# Nanobody variants against a Planctomycetia acylphosphatase

Target, acylphosphatase from Planctomycetia: MAASSDGRGPRVDDRSRRVVVTYRGHVQGVGFRATAVHCARGLAVDGFVQNLPNGDVRMDVQGPRGDVDELMRRIGMEMSGRIDDTLVDPRDAMPPRNGFRIRY

Starting nanobody (VHH), numbered sequentially along the chain: QVQLVESGGGLVQPGGSLRLSCAASGFESAGIVPAAMGWFRQAPGQGLEAVAAINVLVGRTYYADSVKGRFTISRDNSKNTLYLQMNSLRAEDTAVYYCAASSQISRRNPFAMDYWGQGTLVTVSS

A model of the two together, with the target as the first chain:
């Protein structure tokens, strides 16, 4: 009852997942962050995607496991030619952020 | 506890087929998200050889030249089981096969792995 009252249906294997993902490669100046926000459409995720000074892109994202995994899949497919390495670092959950946005 | 448990090994004749399975557990409770998984093998008296790997985030696969066209790596969409379909088996495929995983995937080194199973023996013999 509690999970379904939030406007999302029941989930058999769902748990809230937070990950910090580091994307390395030719990932800045190529529309990566805008692509990531587009990929998040329809997914119940919160957090942000940002350029790092070292040339990497960092994503900090939280949501149902299925939605977080689908976001990573979509980004990986859309940006496959630009990404050399992906590091996935799980983090403790935090209070939901307001949507999924670019952080500057 | 992270566990990778292989199964499906056994004795098979040359030209035959086997399907190996790897049950992955404990990753969520250990706070680990796999980005790569793969199969490795070790024949008696030999070093560890990479066989196949998969980028589990997008599904891209990688194969050693010695197995291309004969072996297929795949993963169950439920995300708990990795497979290796081995066709057209040869005597030189005899080895202990290991399942492996990592939270990192690199295009330049897709076989870099952090977690390992205990192995399953495949014997290809007449």
């Amino acid at each position: 009852m509690a999970a379904s009252s939030d406007g999302r249906g029941p989930r058999v294997d769902d748990r809230s997942r937070r990950v910090v993902v580091t994307y390395r490669g030719h990932v800045q100046g190529v529309g990566f962050r805008a692509t990531a926000v587009h990929c998040a459409r329809g997914l119940a995720v919160d957090g942000f995607v940002q350029n790092l000074p070292n040339g990497d892109v960092r994503m900090d994202v939280q949501g149902p496991r299925g939605d977080v995994d689908e976001l990573m899949r979509r980004i990986g497919m859309e940006m496959s030619g630009r990404i050399d390495d992906t590091l996935v670092d799980p983090r403790d959950a935090m209070p939901p952020r307001n949507g999924f946005r670019i952080r500057y | 506890q992270v566990q990778l448990v292989e199964s499906g090994g056994g004795l098979v004749q040359p030209g035959g087929s086997l399907r190996l399975s790897c049950a992955a557990s404990g990753f969520e409770s250990a706070g680990i998200v796999p980005a790569a998984m793969g199969w490795f093998r070790q024949a008696p008296g030999q070093g560890l050889e990479a066989v196949a790997a998969i980028n589990v985030l997008v599904g891209r696969t990688y194969y050693a030249d010695s197995v291309k066209g004969r072996f297929t790596i795949s993963r169950d969409n439920s995300k708990n089981t990795l497979y290796l379909q081995m066709n057209s088996l040869r005597a030189e495929d005899t080895a202990v096969y290991y399942c492996a995983a990592s939270s990192q995937i690199s295009r330049r080194n897709p076989f870099a792995m952090d977690y390992w199973g205990q192995g399953t023996l495949v014997t290809v013999s007449s």

However plausible they look, all structures and binding effects described here are computed predictions, not measurements.

1. The first candidate makes R107P in the starting design, which serves as the baseline. R107, in the binder's CDR3, lies against target D84 and forms both a salt bridge and a backbone hydrogen bond with it. The mutation is predicted to impair binding severely, and the nanobody cannot be placed reliably. Proline has neither a positive charge nor a backbone NH, and it restricts loop shape, so any of these could be responsible.

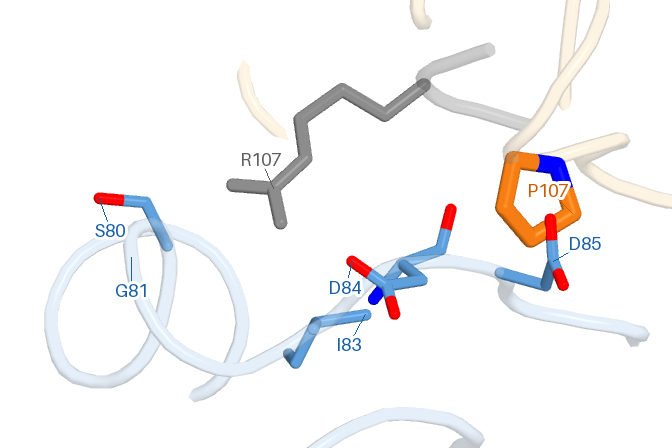
R107P laid onto the baseline pose near target S80, I83 and D84, with the old side chain gray, the new one orange and target residues blue. Each close-up shows one of several predicted models, with close polar atoms joined by dashes; some don't hold up in repeat predictions, and the text doesn't count them.

2. R107H puts histidine in place of the same partner of target D84. The modelled interface deteriorates sharply, leaving no dependable binding geometry. Histidine keeps the backbone NH but is shorter than arginine and mostly uncharged, which suggests that the side chain's reach or charge matters here.

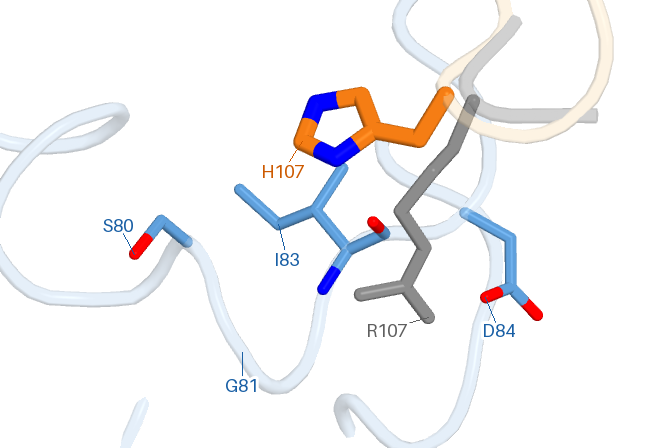
R107H beside target S80, G81, I83 and D84.

3. L57W/R107L changes a CDR2 leucine that rests on target T86, along with the arginine facing target D84. The predicted effect is negative, and the pose is too uncertain to read contacts from. Leucine cannot complement the aspartate's charge and tryptophan may be too bulky, but the two effects cannot be separated.

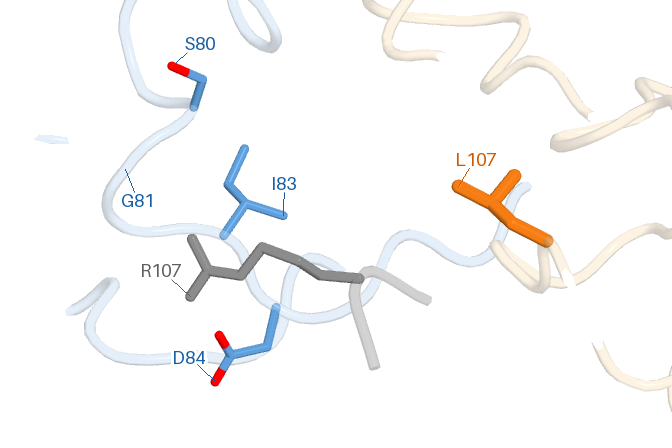
R107L superimposed on the baseline pose, with target S80, G81, I83 and D84.

4. S103I/S106R replaces two CDR3 serines. Binder S103 pairs through its backbone with target V88, while binder S106 hydrogen-bonds to target D85. This candidate is predicted to weaken binding greatly and yields no trustworthy complex. Both new side chains are larger, and one or both may disturb the way CDR3 lies along the target strand.

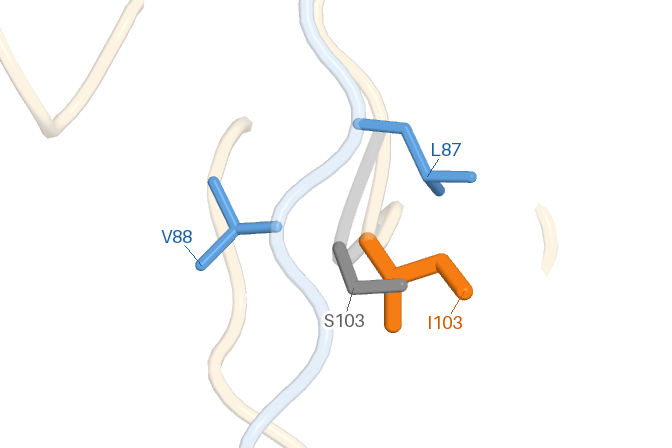
S103I next to target L87 and V88.

5. V58N alters a CDR2 valine that sits against G76 and M77 on a target helix. The predicted effect is strongly negative, and no clear docking emerges. Asparagine is close to valine in size but polar, so a likely cause is the cost of burying an amide against a largely nonpolar patch.

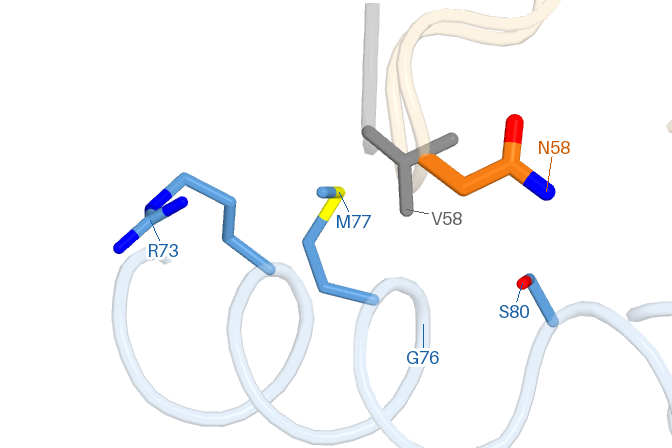
V58N with target R73, G76, M77 and S80.

6. In S103I/S106N, the mutations again fall on the serines bonded to target V88 and D85. The modelled interface deteriorates badly, with the binder's position unresolved. Isoleucine 103 is shared with candidate 4, making it the natural suspect, although neither candidate tests it alone.

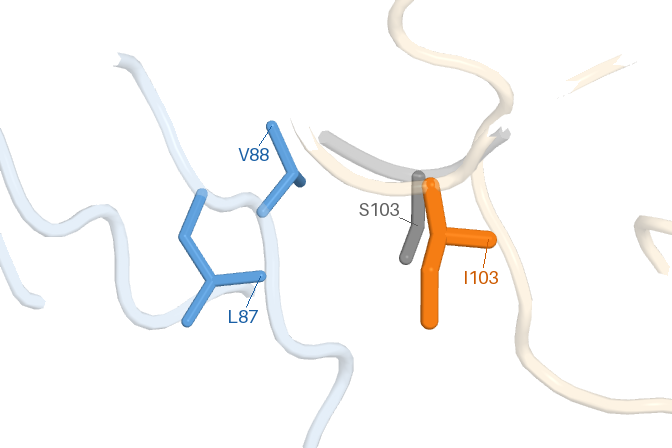
S103I laid onto the baseline pose beside target L87 and V88.

7. G31L/L57G adds a side chain in CDR1, where glycine only grazes target P90, and removes the one in CDR2 that meets target T86. Together the mutations are predicted to impair binding heavily, and no reliable arrangement is found. Losing the nonpolar contact at 57 could explain this, as could a change in the shape of either loop.

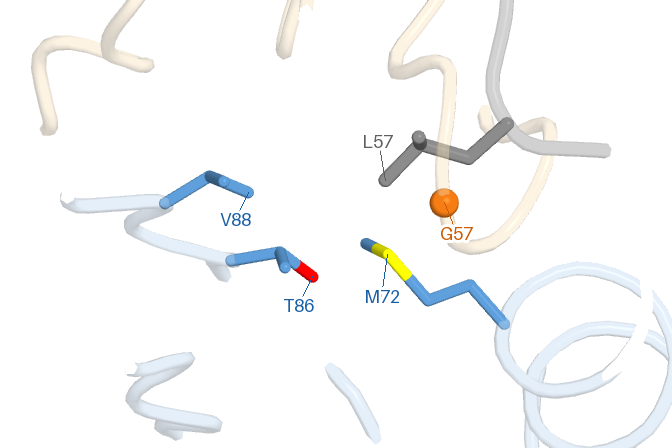
L57G facing target M72, T86 and V88.

8. L57H/S106Y brings in two rings, replacing the leucine against target T86 and the serine bonded to target D85. The pair is predicted to weaken binding by a wide margin. With the pose undetermined, the cause stays open, though histidine may be too polar for the leucine's site. The starting design is still the baseline.

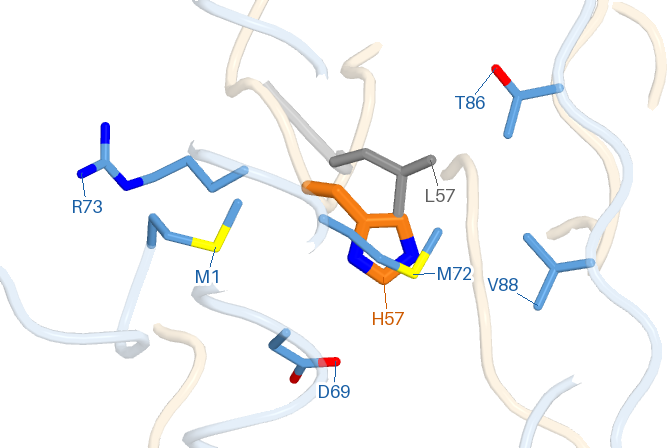
L57H among target D69, M72, R73, T86 and V88.

9. Q104R changes a CDR3 glutamine that leans on target L87. It is predicted to improve binding, and this candidate becomes the baseline. The new arginine forms a salt bridge with target D85, while also approaching the positively charged target R24. In this model, the attraction to the aspartate seems to outweigh that repulsion.

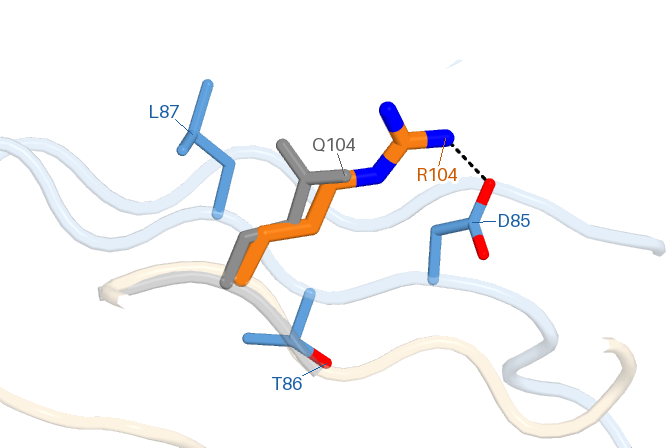
Q104R alongside target D85, T86 and L87.

10. V58Y/R107T replaces the valine on target G76 and M77 and the arginine on target D84, which in the current baseline also bonds to the backbone of target I83. The modelled interface deteriorates. Binder Y58 lies against target M72 and R73, binder T107 hydrogen-bonds to target D85 and T86, and binder L57 loses its contact with T86. The nanobody appears to have slid along the strand into a less favorable alignment, and either mutation could be driving the shift.

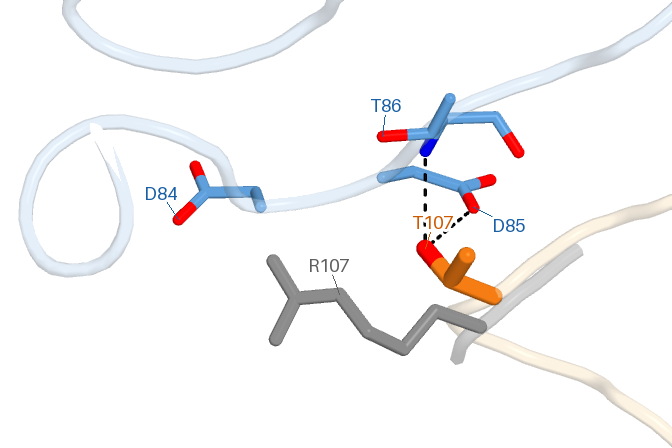
R107T with target D84, D85 and T86, the baseline binder laid onto the new pose.

11. L57I/I105V makes two conservative swaps. Binder L57 touches target M72 and T86 in the baseline, and binder I105 shares a backbone hydrogen bond with T86. The predicted effect is positive, so both mutations are carried forward. The new residues keep the same partners, and the contacts do not explain the gain. A subtle improvement in fit is possible at either position.

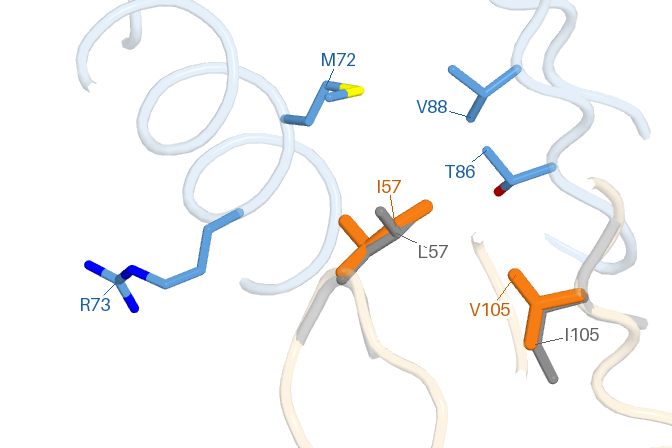
L57I/I105V near target M72, R73, T86 and V88.

12. S106N, now on its own, replaces the serine that hydrogen-bonds to target D85. It is predicted to weaken binding and is not kept. Asparagine still bonds to D85, and binder R104 gains some contact with that same aspartate, so the contacts offer no evident reason for the decline.

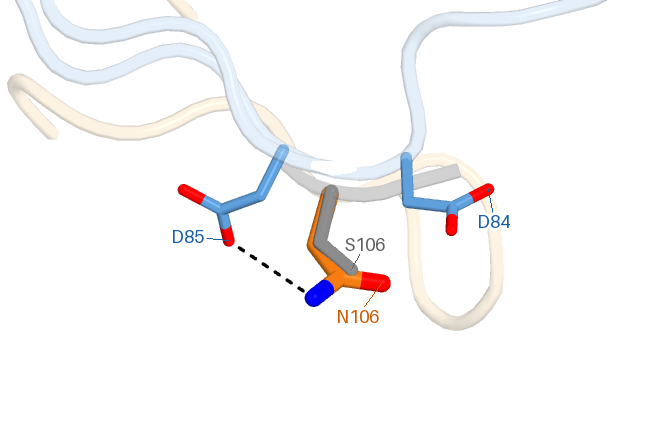
S106N beside target D84 and D85.

13. I57V trims one carbon from the side chain touching target M72 and T86. The mutation is predicted to impair binding. Valine reaches M72 but no longer T86, and elsewhere the salt bridge between binder E28 and target R65 disappears. Isoleucine's extra length probably lets it span the gap between the target's helix and strand, and it stays in the baseline.

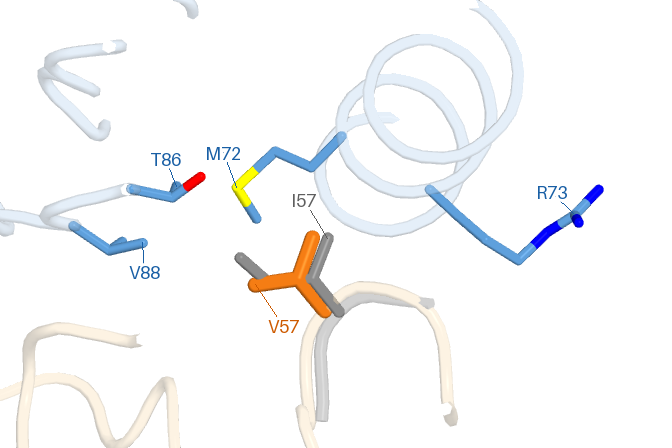
I57V with target M72, R73, T86 and V88.

14. I57Q/S103L changes that same isoleucine, together with the serine whose backbone pairs with target V88. The predicted effect is very negative, and the complex has no well-defined geometry. Glutamine brings a polar group to a site that seems to prefer a hydrocarbon. Leucine may crowd position 103, as suspected for isoleucine, but again the effects are entangled.

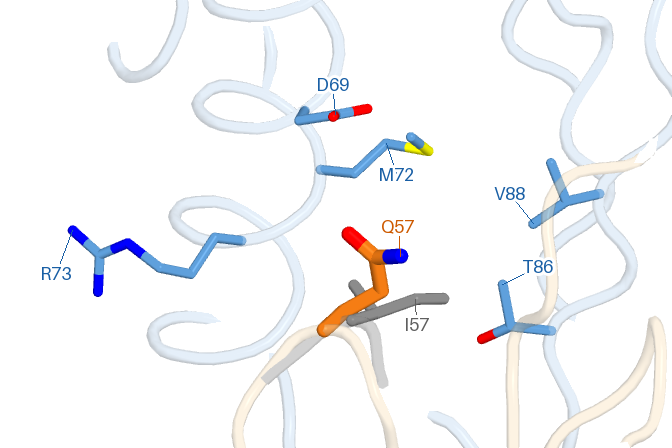
I57Q among target D69, M72, R73, T86 and V88.

15. V105K introduces a long, charged side chain where the binder's backbone bonds to target T86. The modelled interface deteriorates drastically, and no credible pose remains. Lysine could in principle make the same backbone bond, so its length or charge is the more likely problem in the middle of the paired segment.

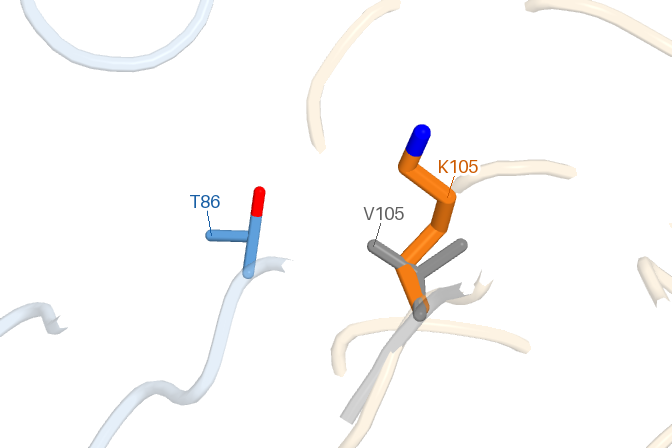
V105K opposite target T86.

16. V105A instead shortens the valine paired with target T86. Predicted binding is essentially unchanged, and the baseline keeps valine. Alanine preserves the backbone hydrogen bond. Taken with the lysine result, this suggests that position 105 contributes mainly through its backbone, provided the side chain is easy to accommodate.

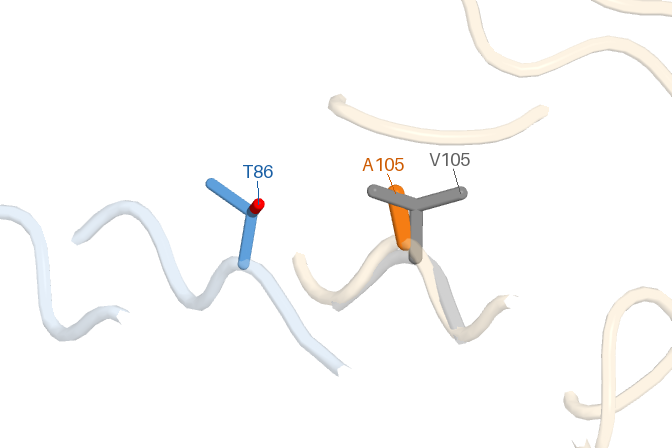
V105A opposite target T86.

17. V33F enlarges a CDR1 valine that, in the current baseline, contacts target V88 and P90. It is predicted to strengthen binding greatly and joins the baseline. Phenylalanine keeps both contacts and also reaches target R17 and M72. The ring probably fills space between the target's strands and helix that valine leaves open, burying more nonpolar surface.

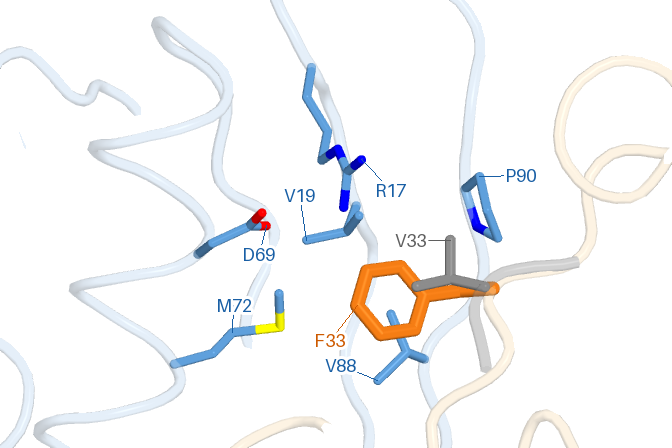
V33F with target R17, V19, D69, M72, V88 and P90.

18. R107K exchanges one basic residue for another, where arginine holds target D84 and bonds to the backbone of target I83. The predicted effect is neutral, and arginine is retained. Lysine lacks the salt bridge but keeps the other contacts and adds a hydrogen bond to the backbone of target S80. A long, positive hydrogen-bond donor therefore seems to matter more than that particular salt bridge.

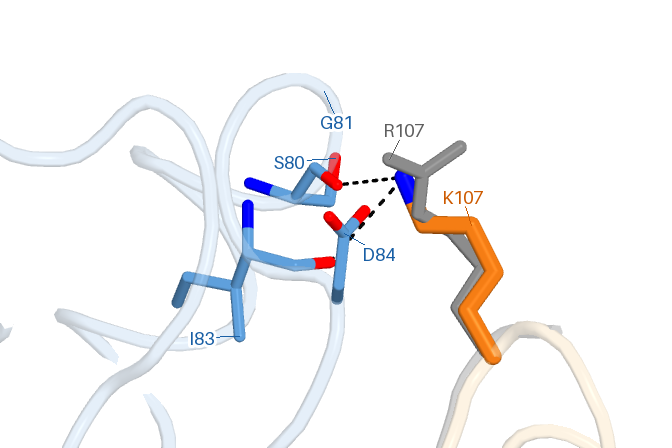
R107K near target S80, G81, I83 and D84.

19. S106R replaces the serine bonded to target D85, this time with no accompanying mutation. The modelled interface is about as good as before, so the baseline stands. Arginine only brushes target D84 and D85. Meanwhile binder R104 settles against D85 and regains a salt bridge absent from the current baseline, and binder V105 loses its packing against target T86. These changes may offset each other. The result also points toward S103I as the main liability in candidate 4, although the background there is different.

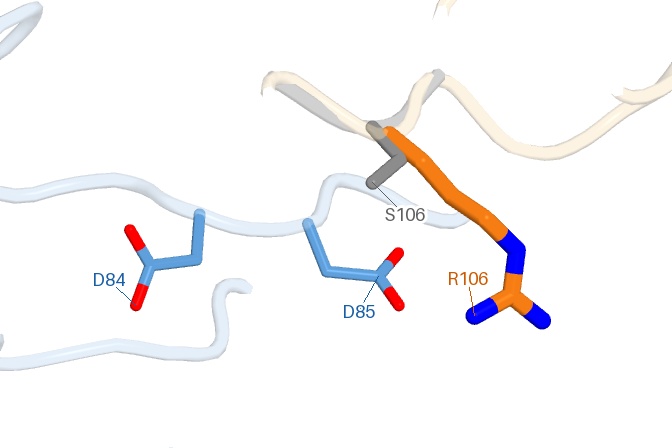
S106R beside target D84 and D85.

The best design overall is candidate 17, which carries V33F/L57I/Q104R/I105V. It is predicted to bind far better than the starting nanobody, and its interface is modelled with confidence.

Final sequence: QVQLVESGGGLVQPGGSLRLSCAASGFESAGIFPAAMGWFRQAPGQGLEAVAAINVIVGRTYYADSVKGRFTISRDNSKNTLYLQMNSLRAEDTAVYYCAASSRVSRRNPFAMDYWGQGTLVTVSS

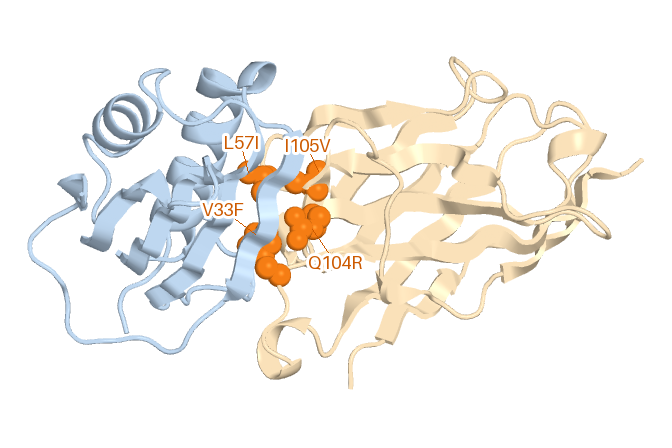
The whole final complex, with the target pale blue, the binder pale orange and the side chains of V33F/L57I/Q104R/I105V as orange spheres.

The predictions favor a binder whose CDR3 runs along the target strand from D84 to V88. Backbone hydrogen bonds join binder positions 103, 105 and 107 to target V88, T86 and D84, respectively. Serine is the safest choice at 103, since every candidate with isoleucine or leucine there fares much worse, though always with a second mutation present. Position 105 suits a compact nonpolar residue such as valine or alanine. Position 107 calls for a long, positive side chain, with arginine and lysine about equal.

Between these anchors, arginine is favored over glutamine at binder position 104. Its salt bridge to target D85 comes and goes between models, and in the final design it rests on target L87 near R24, so the source of its advantage is uncertain. Binder position 106 accepts serine or arginine more readily than asparagine.

In the other loops, the predictions favor nonpolar side chains of the appropriate size. Phenylalanine at 33, the largest single gain, covers target R17, M72, V88 and P90. Isoleucine at 57 spans target M72 and T86, and valine at 58 meets the target helix at G76 and M77. Binder E28 adds a salt bridge to target R65, though no mutation tests its value. The clearest things to avoid are proline or histidine at 107, lysine at 105 and asparagine at 58, followed by shortening 57 to valine or placing asparagine at 106.